# Designing a minibinder against a Planctomycetaceae hemerythrin-like protein

The site on this hemerythrin-like domain-containing protein, from a Planctomycetaceae bacterium, poses a mixed chemical problem. Its helices place acidic side chains beside hydrophobic ones, while its N-terminal segment offers exposed backbone. A binder must cover nonpolar surface while accommodating the polar groups around it.

Target sequence: MLIQTRTVTVNSAFLEEIKLLNQELWKLLETLSLECTQRLADQESCTCFCIKLTRLRDQLTTHFSLEEAFGYLDGSIGIAPRLSDRADRLRLEHAELAERIAALVDFAWTLNDRQRLKQGFRGVVREFDGFHAQLRSHERKEQMLILQAYGDDIGCGD

Starting minibinder, 87 residues: SRYYKIKLIYIARFLVRVARRQIKKNPKKFEEIAKKLDKLAEKTAALDVDNPEDTLIKLIEKLLDVLVEIGKENGEEVTFTLKIPRE

All structures and binding outcomes here are computed predictions, not measurements. The binder lays its first helix across the target's helices and runs its C-terminal loop along the target's N-terminal segment. Each mutant is built on, and compared with, the best design so far, called the incumbent.

## 1. Arg17 to lysine

Lysine in place of the binder's Arg17 leaves predicted binding about the same. Arginine, on the first helix, forms salt bridges with target Glu17 and Glu24, whereas lysine only rests against Glu17. A new salt bridge from binder Arg21 to target Glu16 may compensate. The starting design remains the incumbent.

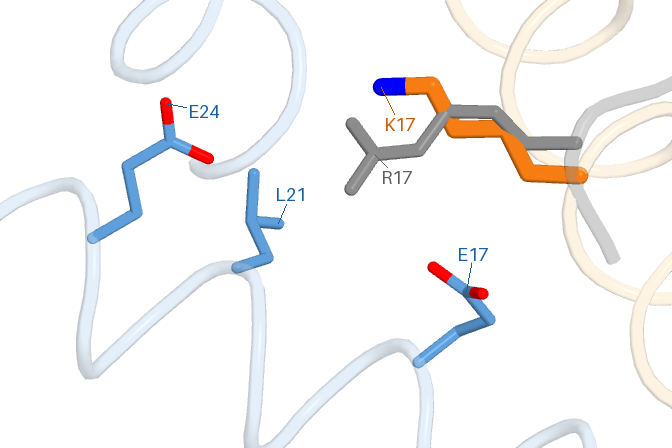
Lysine (orange) in place of binder Arg17 (gray), with target Glu17, Leu21 and Glu24 in blue. Each close-up shows one of several predicted models, with close polar atoms joined by dashes; the description keeps to bonds found in a majority of the models.

## 2. Tyr3 to methionine

Methionine in place of the binder's Tyr3 is predicted to diminish binding. Near the start of the first helix, tyrosine lies against target Ala95 and Ala98. The mutant cannot be placed reliably, so its contacts are unknown, but a flexible chain may cover these small residues less well than a ring. Tyrosine stays.

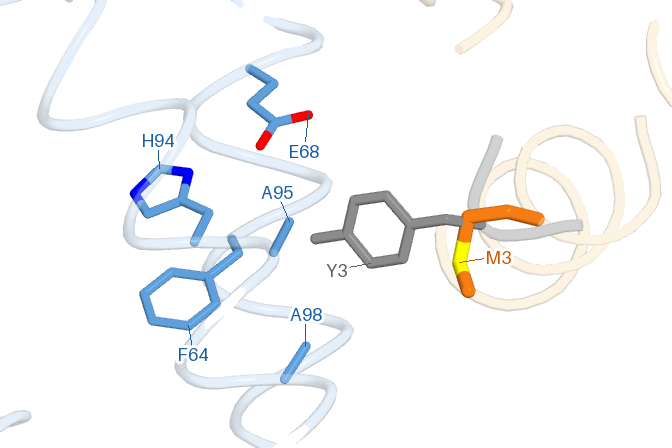
Methionine in place of Tyr3, with target Phe64, Ala95 and Ala98.

## 3. Tyr3 to leucine

With leucine in place of Tyr3, the modelled interaction gets weaker, and the substitution is dropped. Again, no dependable binding arrangement emerges. Hydrophobicity alone seems insufficient to replace tyrosine's contact with the target's alanines.

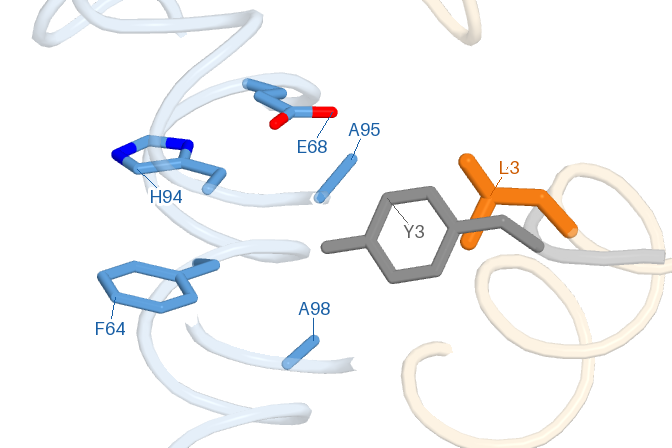
Leucine in place of Tyr3, with target His94, Ala95 and Ala98.

## 4. Phe80 to alanine

Alanine in place of Phe80, in the binder's C-terminal loop, makes little difference to predicted binding. Contacts with target Phe14 and Phe70 disappear, while the backbone hydrogen bond to Val8 and the contact with Val10 survive. The ring appears dispensable, though the incumbent retains it.

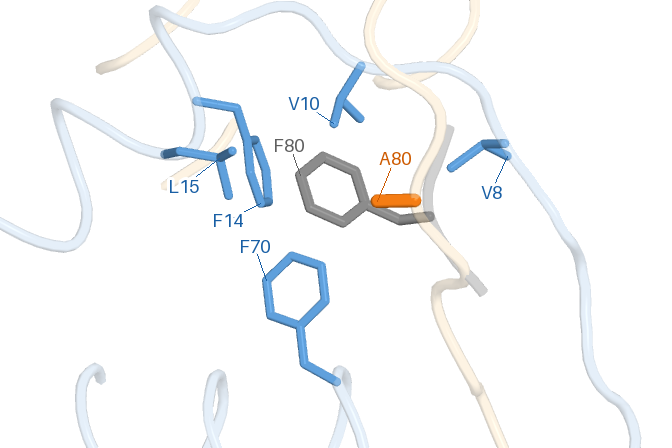
Alanine in place of Phe80, with target Val8, Val10, Phe14 and Phe70.

## 5. Gly71 to alanine

The mutant with alanine in place of Gly71, in the binder's third helix, is a better predicted binder. Glycine only grazes target Asn11, and alanine makes no consistent target contact, so the benefit is probably indirect. Alanine generally favors helices and may steady this one. Elsewhere, binder Thr81 gains packing and a hydrogen bond with target Val8, while binder Leu64 loses touch with that valine. This mutant becomes the incumbent, carrying Ala71 forward.

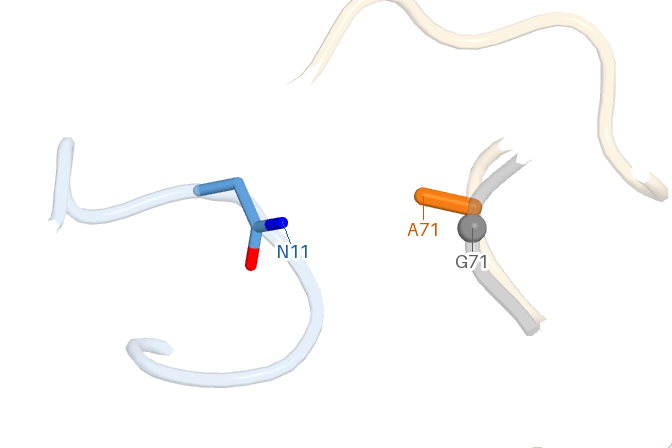
Alanine in place of Gly71, with target Asn11.

## 6. Arg17 to isoleucine

Isoleucine in place of Arg17 weakens the modelled interaction and is not kept. It touches target Glu17 but loses the salt bridges to Glu17 and Glu24, and binder Thr81 gives up a hydrogen bond to target Val8. Lysine is tolerated without those bridges, so the likelier problem is a nonpolar, beta-branched side chain on a helix facing acids.

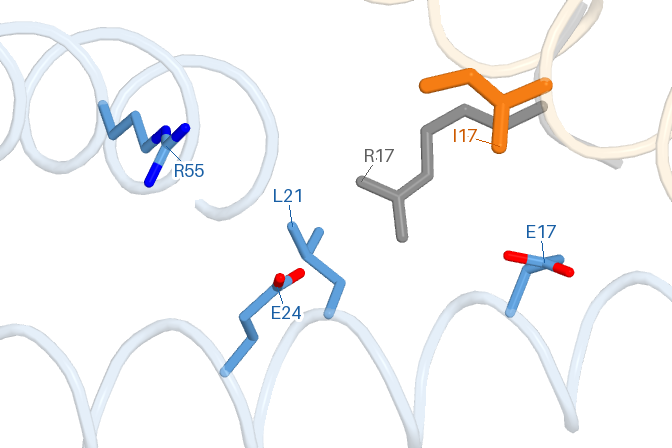
Isoleucine in place of Arg17, with target Glu17, Leu21 and Glu24.

## 7. Phe80 to lysine

Predicted binding holds roughly level with lysine in place of Phe80. In the incumbent, phenylalanine contacts target Arg6, Val8 and Phe14, and its backbone bonds to Thr7 and Val8. Lysine has no lasting contact, and neighboring backbone bonds also go. New packing, including binder Phe14 against target Leu21, may offset this. The incumbent stands.

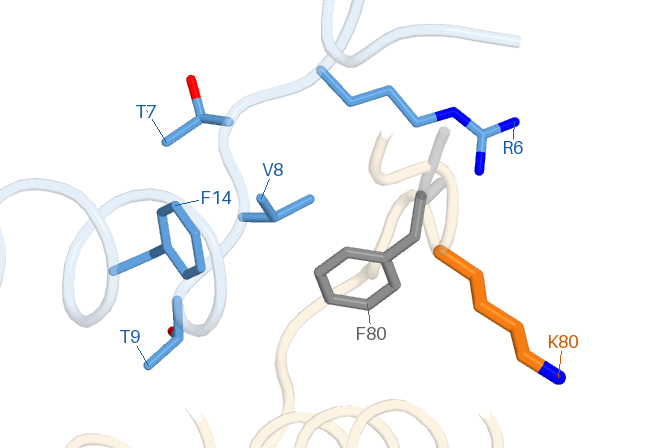
Lysine in place of Phe80, with target Arg6, Thr7, Val8 and Phe14.

## 8. Phe14 to histidine

Histidine in place of the binder's Phe14 is predicted to diminish binding sharply. From the middle of the first helix, phenylalanine nestles against target Phe14, Glu17, Ile18 and Leu66. The mutant's position on the target is uncertain, but a smaller, polar ring plausibly suits this largely hydrophobic patch poorly. Phenylalanine stays.

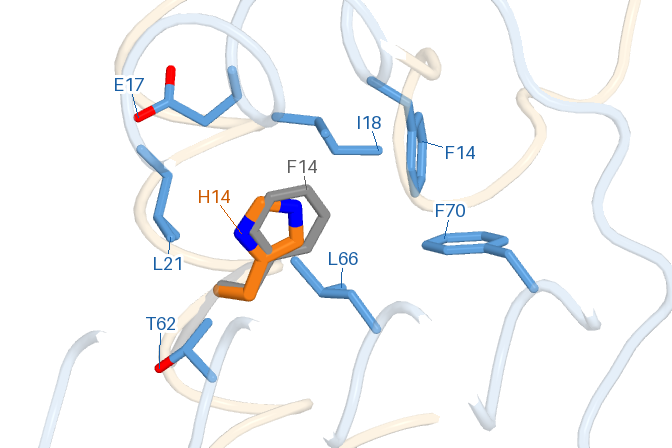
Histidine in place of binder Phe14, laid onto the incumbent's pose, with target Phe14, Ile18 and Leu66.

## 9. Arg17 to histidine

Histidine in place of Arg17 gives a comparable predicted binder, leaving the incumbent unchanged. A hydrogen bond to target Glu17 replaces the salt bridges, and binder Lys25 loses its pairing with target Glu16. Together with lysine and isoleucine, this suggests that polarity matters more here than a particular ion pair.

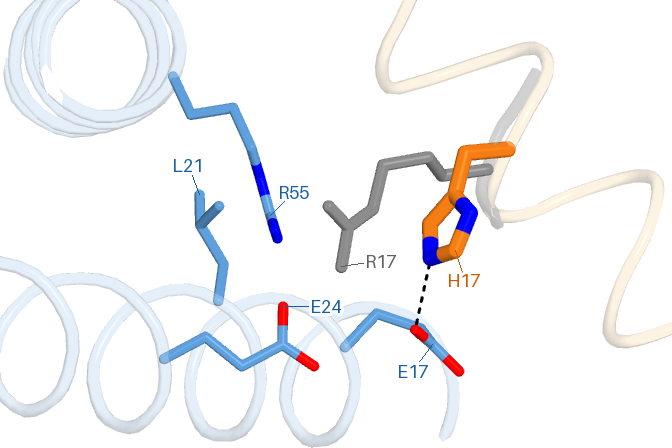
Histidine in place of Arg17, with target Glu17 and Glu24.

## 10. Tyr3 to serine

The modelled interaction gets weaker with serine in place of Tyr3, so tyrosine remains. Serine holds no regular contact with the target, probably being too short to reach Ala95 and Ala98. One helical turn along, binder Lys7 also stops touching target Ser65.

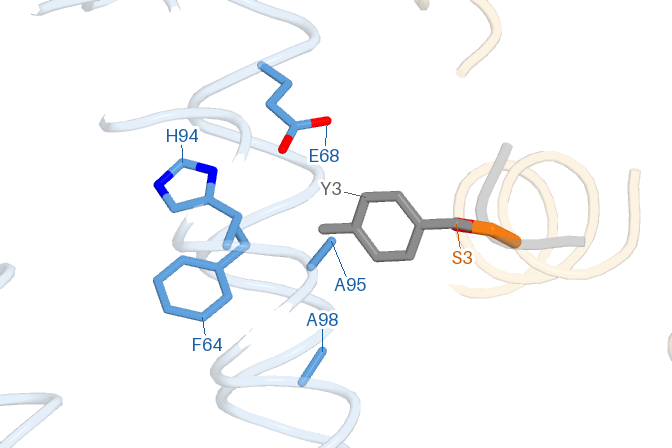
Serine in place of Tyr3, with target Glu68, Ala95 and Ala98.

## 11. Phe14 to valine

Valine in place of the binder's Phe14 makes a much poorer predicted binder, with no trustworthy placement, and is discarded. Although nonpolar, valine presumably cannot span target Phe14, Ile18 and Leu66 as phenylalanine does. Read alongside histidine, this suggests that the patch needs both bulk and hydrophobicity.

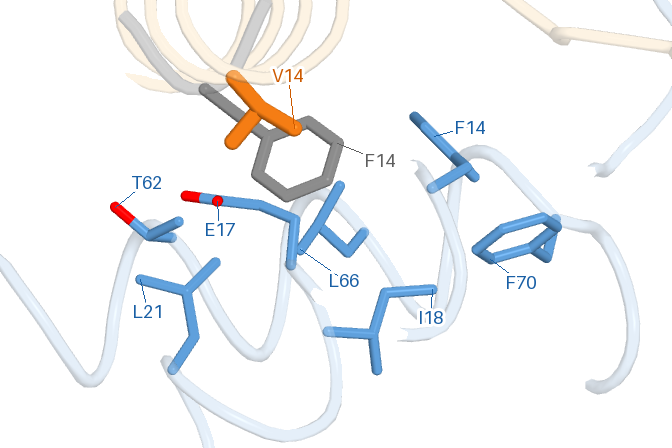
Valine in place of binder Phe14, with target Phe14, Ile18 and Leu66.

## 12. Tyr3 to isoleucine

Isoleucine in place of Tyr3 is predicted to diminish binding greatly and is set aside. It lacks the flat ring that meets target Ala95 and Ala98, and beta-branching may strain the helix. With the binding arrangement unresolved, contacts cannot explain why it fares worse than leucine.

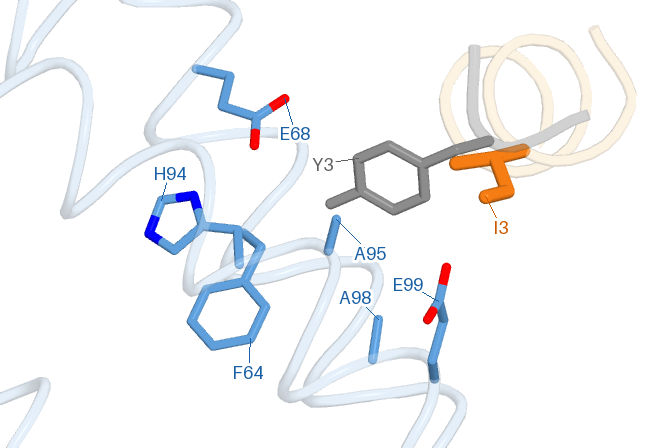
Isoleucine in place of Tyr3, with target Phe64, Ala95 and Ala98.

## 13. Arg21 to tyrosine

With tyrosine in place of Arg21, on the binder's first helix, the modelled interaction gets far weaker. Arginine lies along target Glu16, Glu17 and Leu20 and forms a salt bridge with Glu17; tyrosine only touches Glu17. Binder Lys25 also loses its bridge to Glu16, and binder Thr81 its hydrogen bonds to target Val8. This acidic stretch seems to prefer a long, positive side chain. Arginine stays.

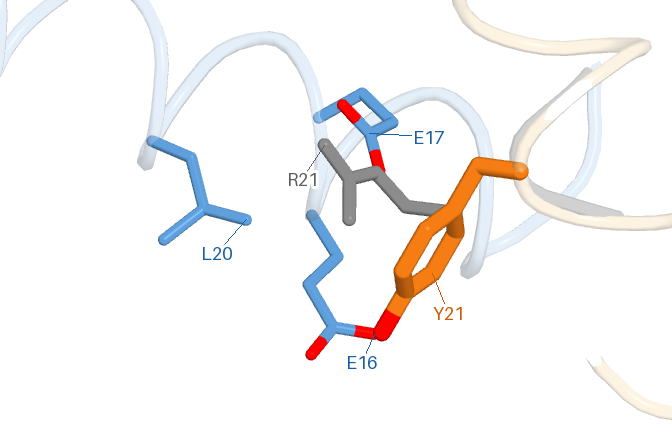
Tyrosine in place of Arg21, with target Glu16, Glu17 and Leu20.

## 14. Ile84 to alanine

Alanine in place of Ile84, in the binder's C-terminal loop, has little effect on predicted binding and is not adopted. Isoleucine merely brushes target Thr5, and alanine brushes Gln4, so there is probably little to lose. Other contacts shift without evident net benefit.

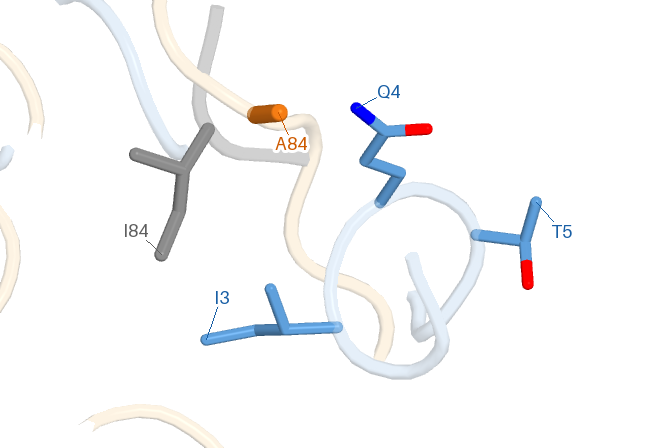
Alanine in place of Ile84, with target Gln4 and Thr5.

## 15. Ile57 to methionine

The modelled interaction is essentially unchanged with methionine in place of Ile57, in the binder's third helix. Isoleucine rests on target Ile3, while methionine only skims Ile3 and Gln4. Close packing here appears to contribute little, and the incumbent stands.

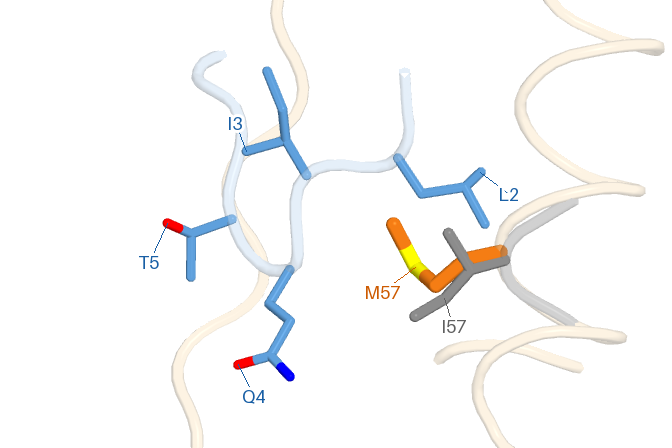
Methionine in place of Ile57, with target Ile3 and Gln4.

## 16. Tyr3 to tryptophan

Tryptophan in place of Tyr3 is predicted to boost binding greatly. It keeps the contacts with target Ala95 and Ala98 and adds Thr61, Phe64, Glu68 and His94. The larger ring system seems to fill space between target helices that tyrosine only partly covers, which would also explain why smaller, nonaromatic residues fare poorly. The gain comes despite lost contacts from binder Val18 to target Phe14 and binder Thr81 to target Val8. This mutant becomes the incumbent.

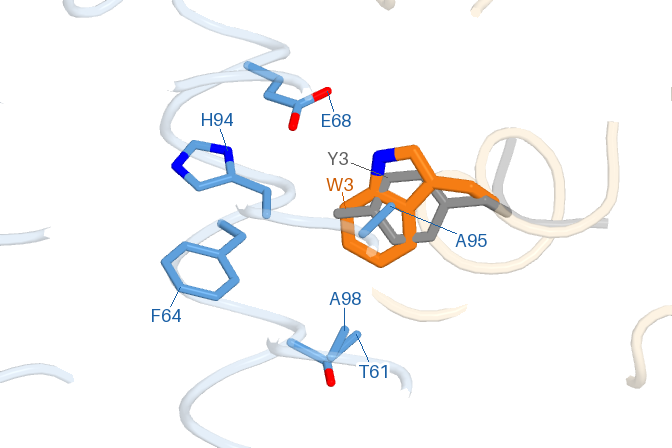
Tryptophan in place of Tyr3, with target Thr61, Phe64, Glu68, His94, Ala95 and Ala98.

## The resulting design

The best design overall carries tryptophan in place of Tyr3 and alanine in place of Gly71. It is a far better predicted binder than the starting design, with a confidently modelled interface.

Final sequence: SRWYKIKLIYIARFLVRVARRQIKKNPKKFEEIAKKLDKLAEKTAALDVDNPEDTLIKLIEKLLDVLVEIAKENGEEVTFTLKIPRE

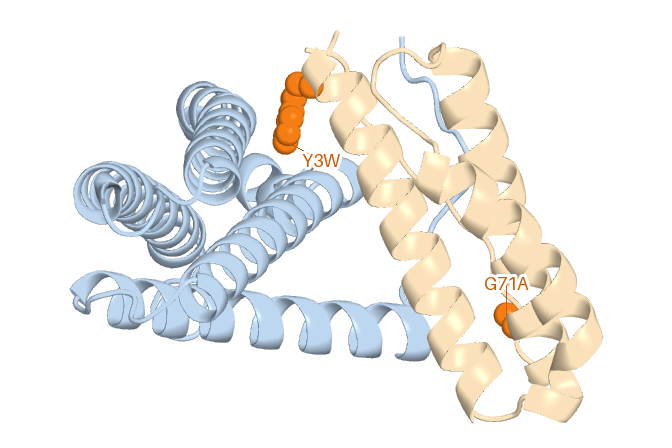
The final complex, with the target in pale blue, the binder in pale orange and the substituted side chains as orange spheres.

## What this target wants

The predictions favor large aromatic anchors on the binder's first helix: tryptophan at position 3, between target Phe64 and Ala95, and phenylalanine at position 14, against target Phe14, Ile18 and Leu66. They disfavor aliphatic residues or serine at the former, and histidine or valine at the latter.

Facing the target's glutamates, the predictions favor arginine over tyrosine at binder position 21, and a polar or basic residue over isoleucine at position 17. Binder Lys7 pairs with target Glu68, and binder Tyr10 hydrogen-bonds to target Asp58, though neither is tested by substitution.

The binder's C-terminal loop engages target Arg6 to Thr9 largely through backbone hydrogen bonds, and binder positions 57, 80 and 84 tolerate the replacements tried. At binder position 71, the predictions favor alanine over glycine, probably because it supports the helix.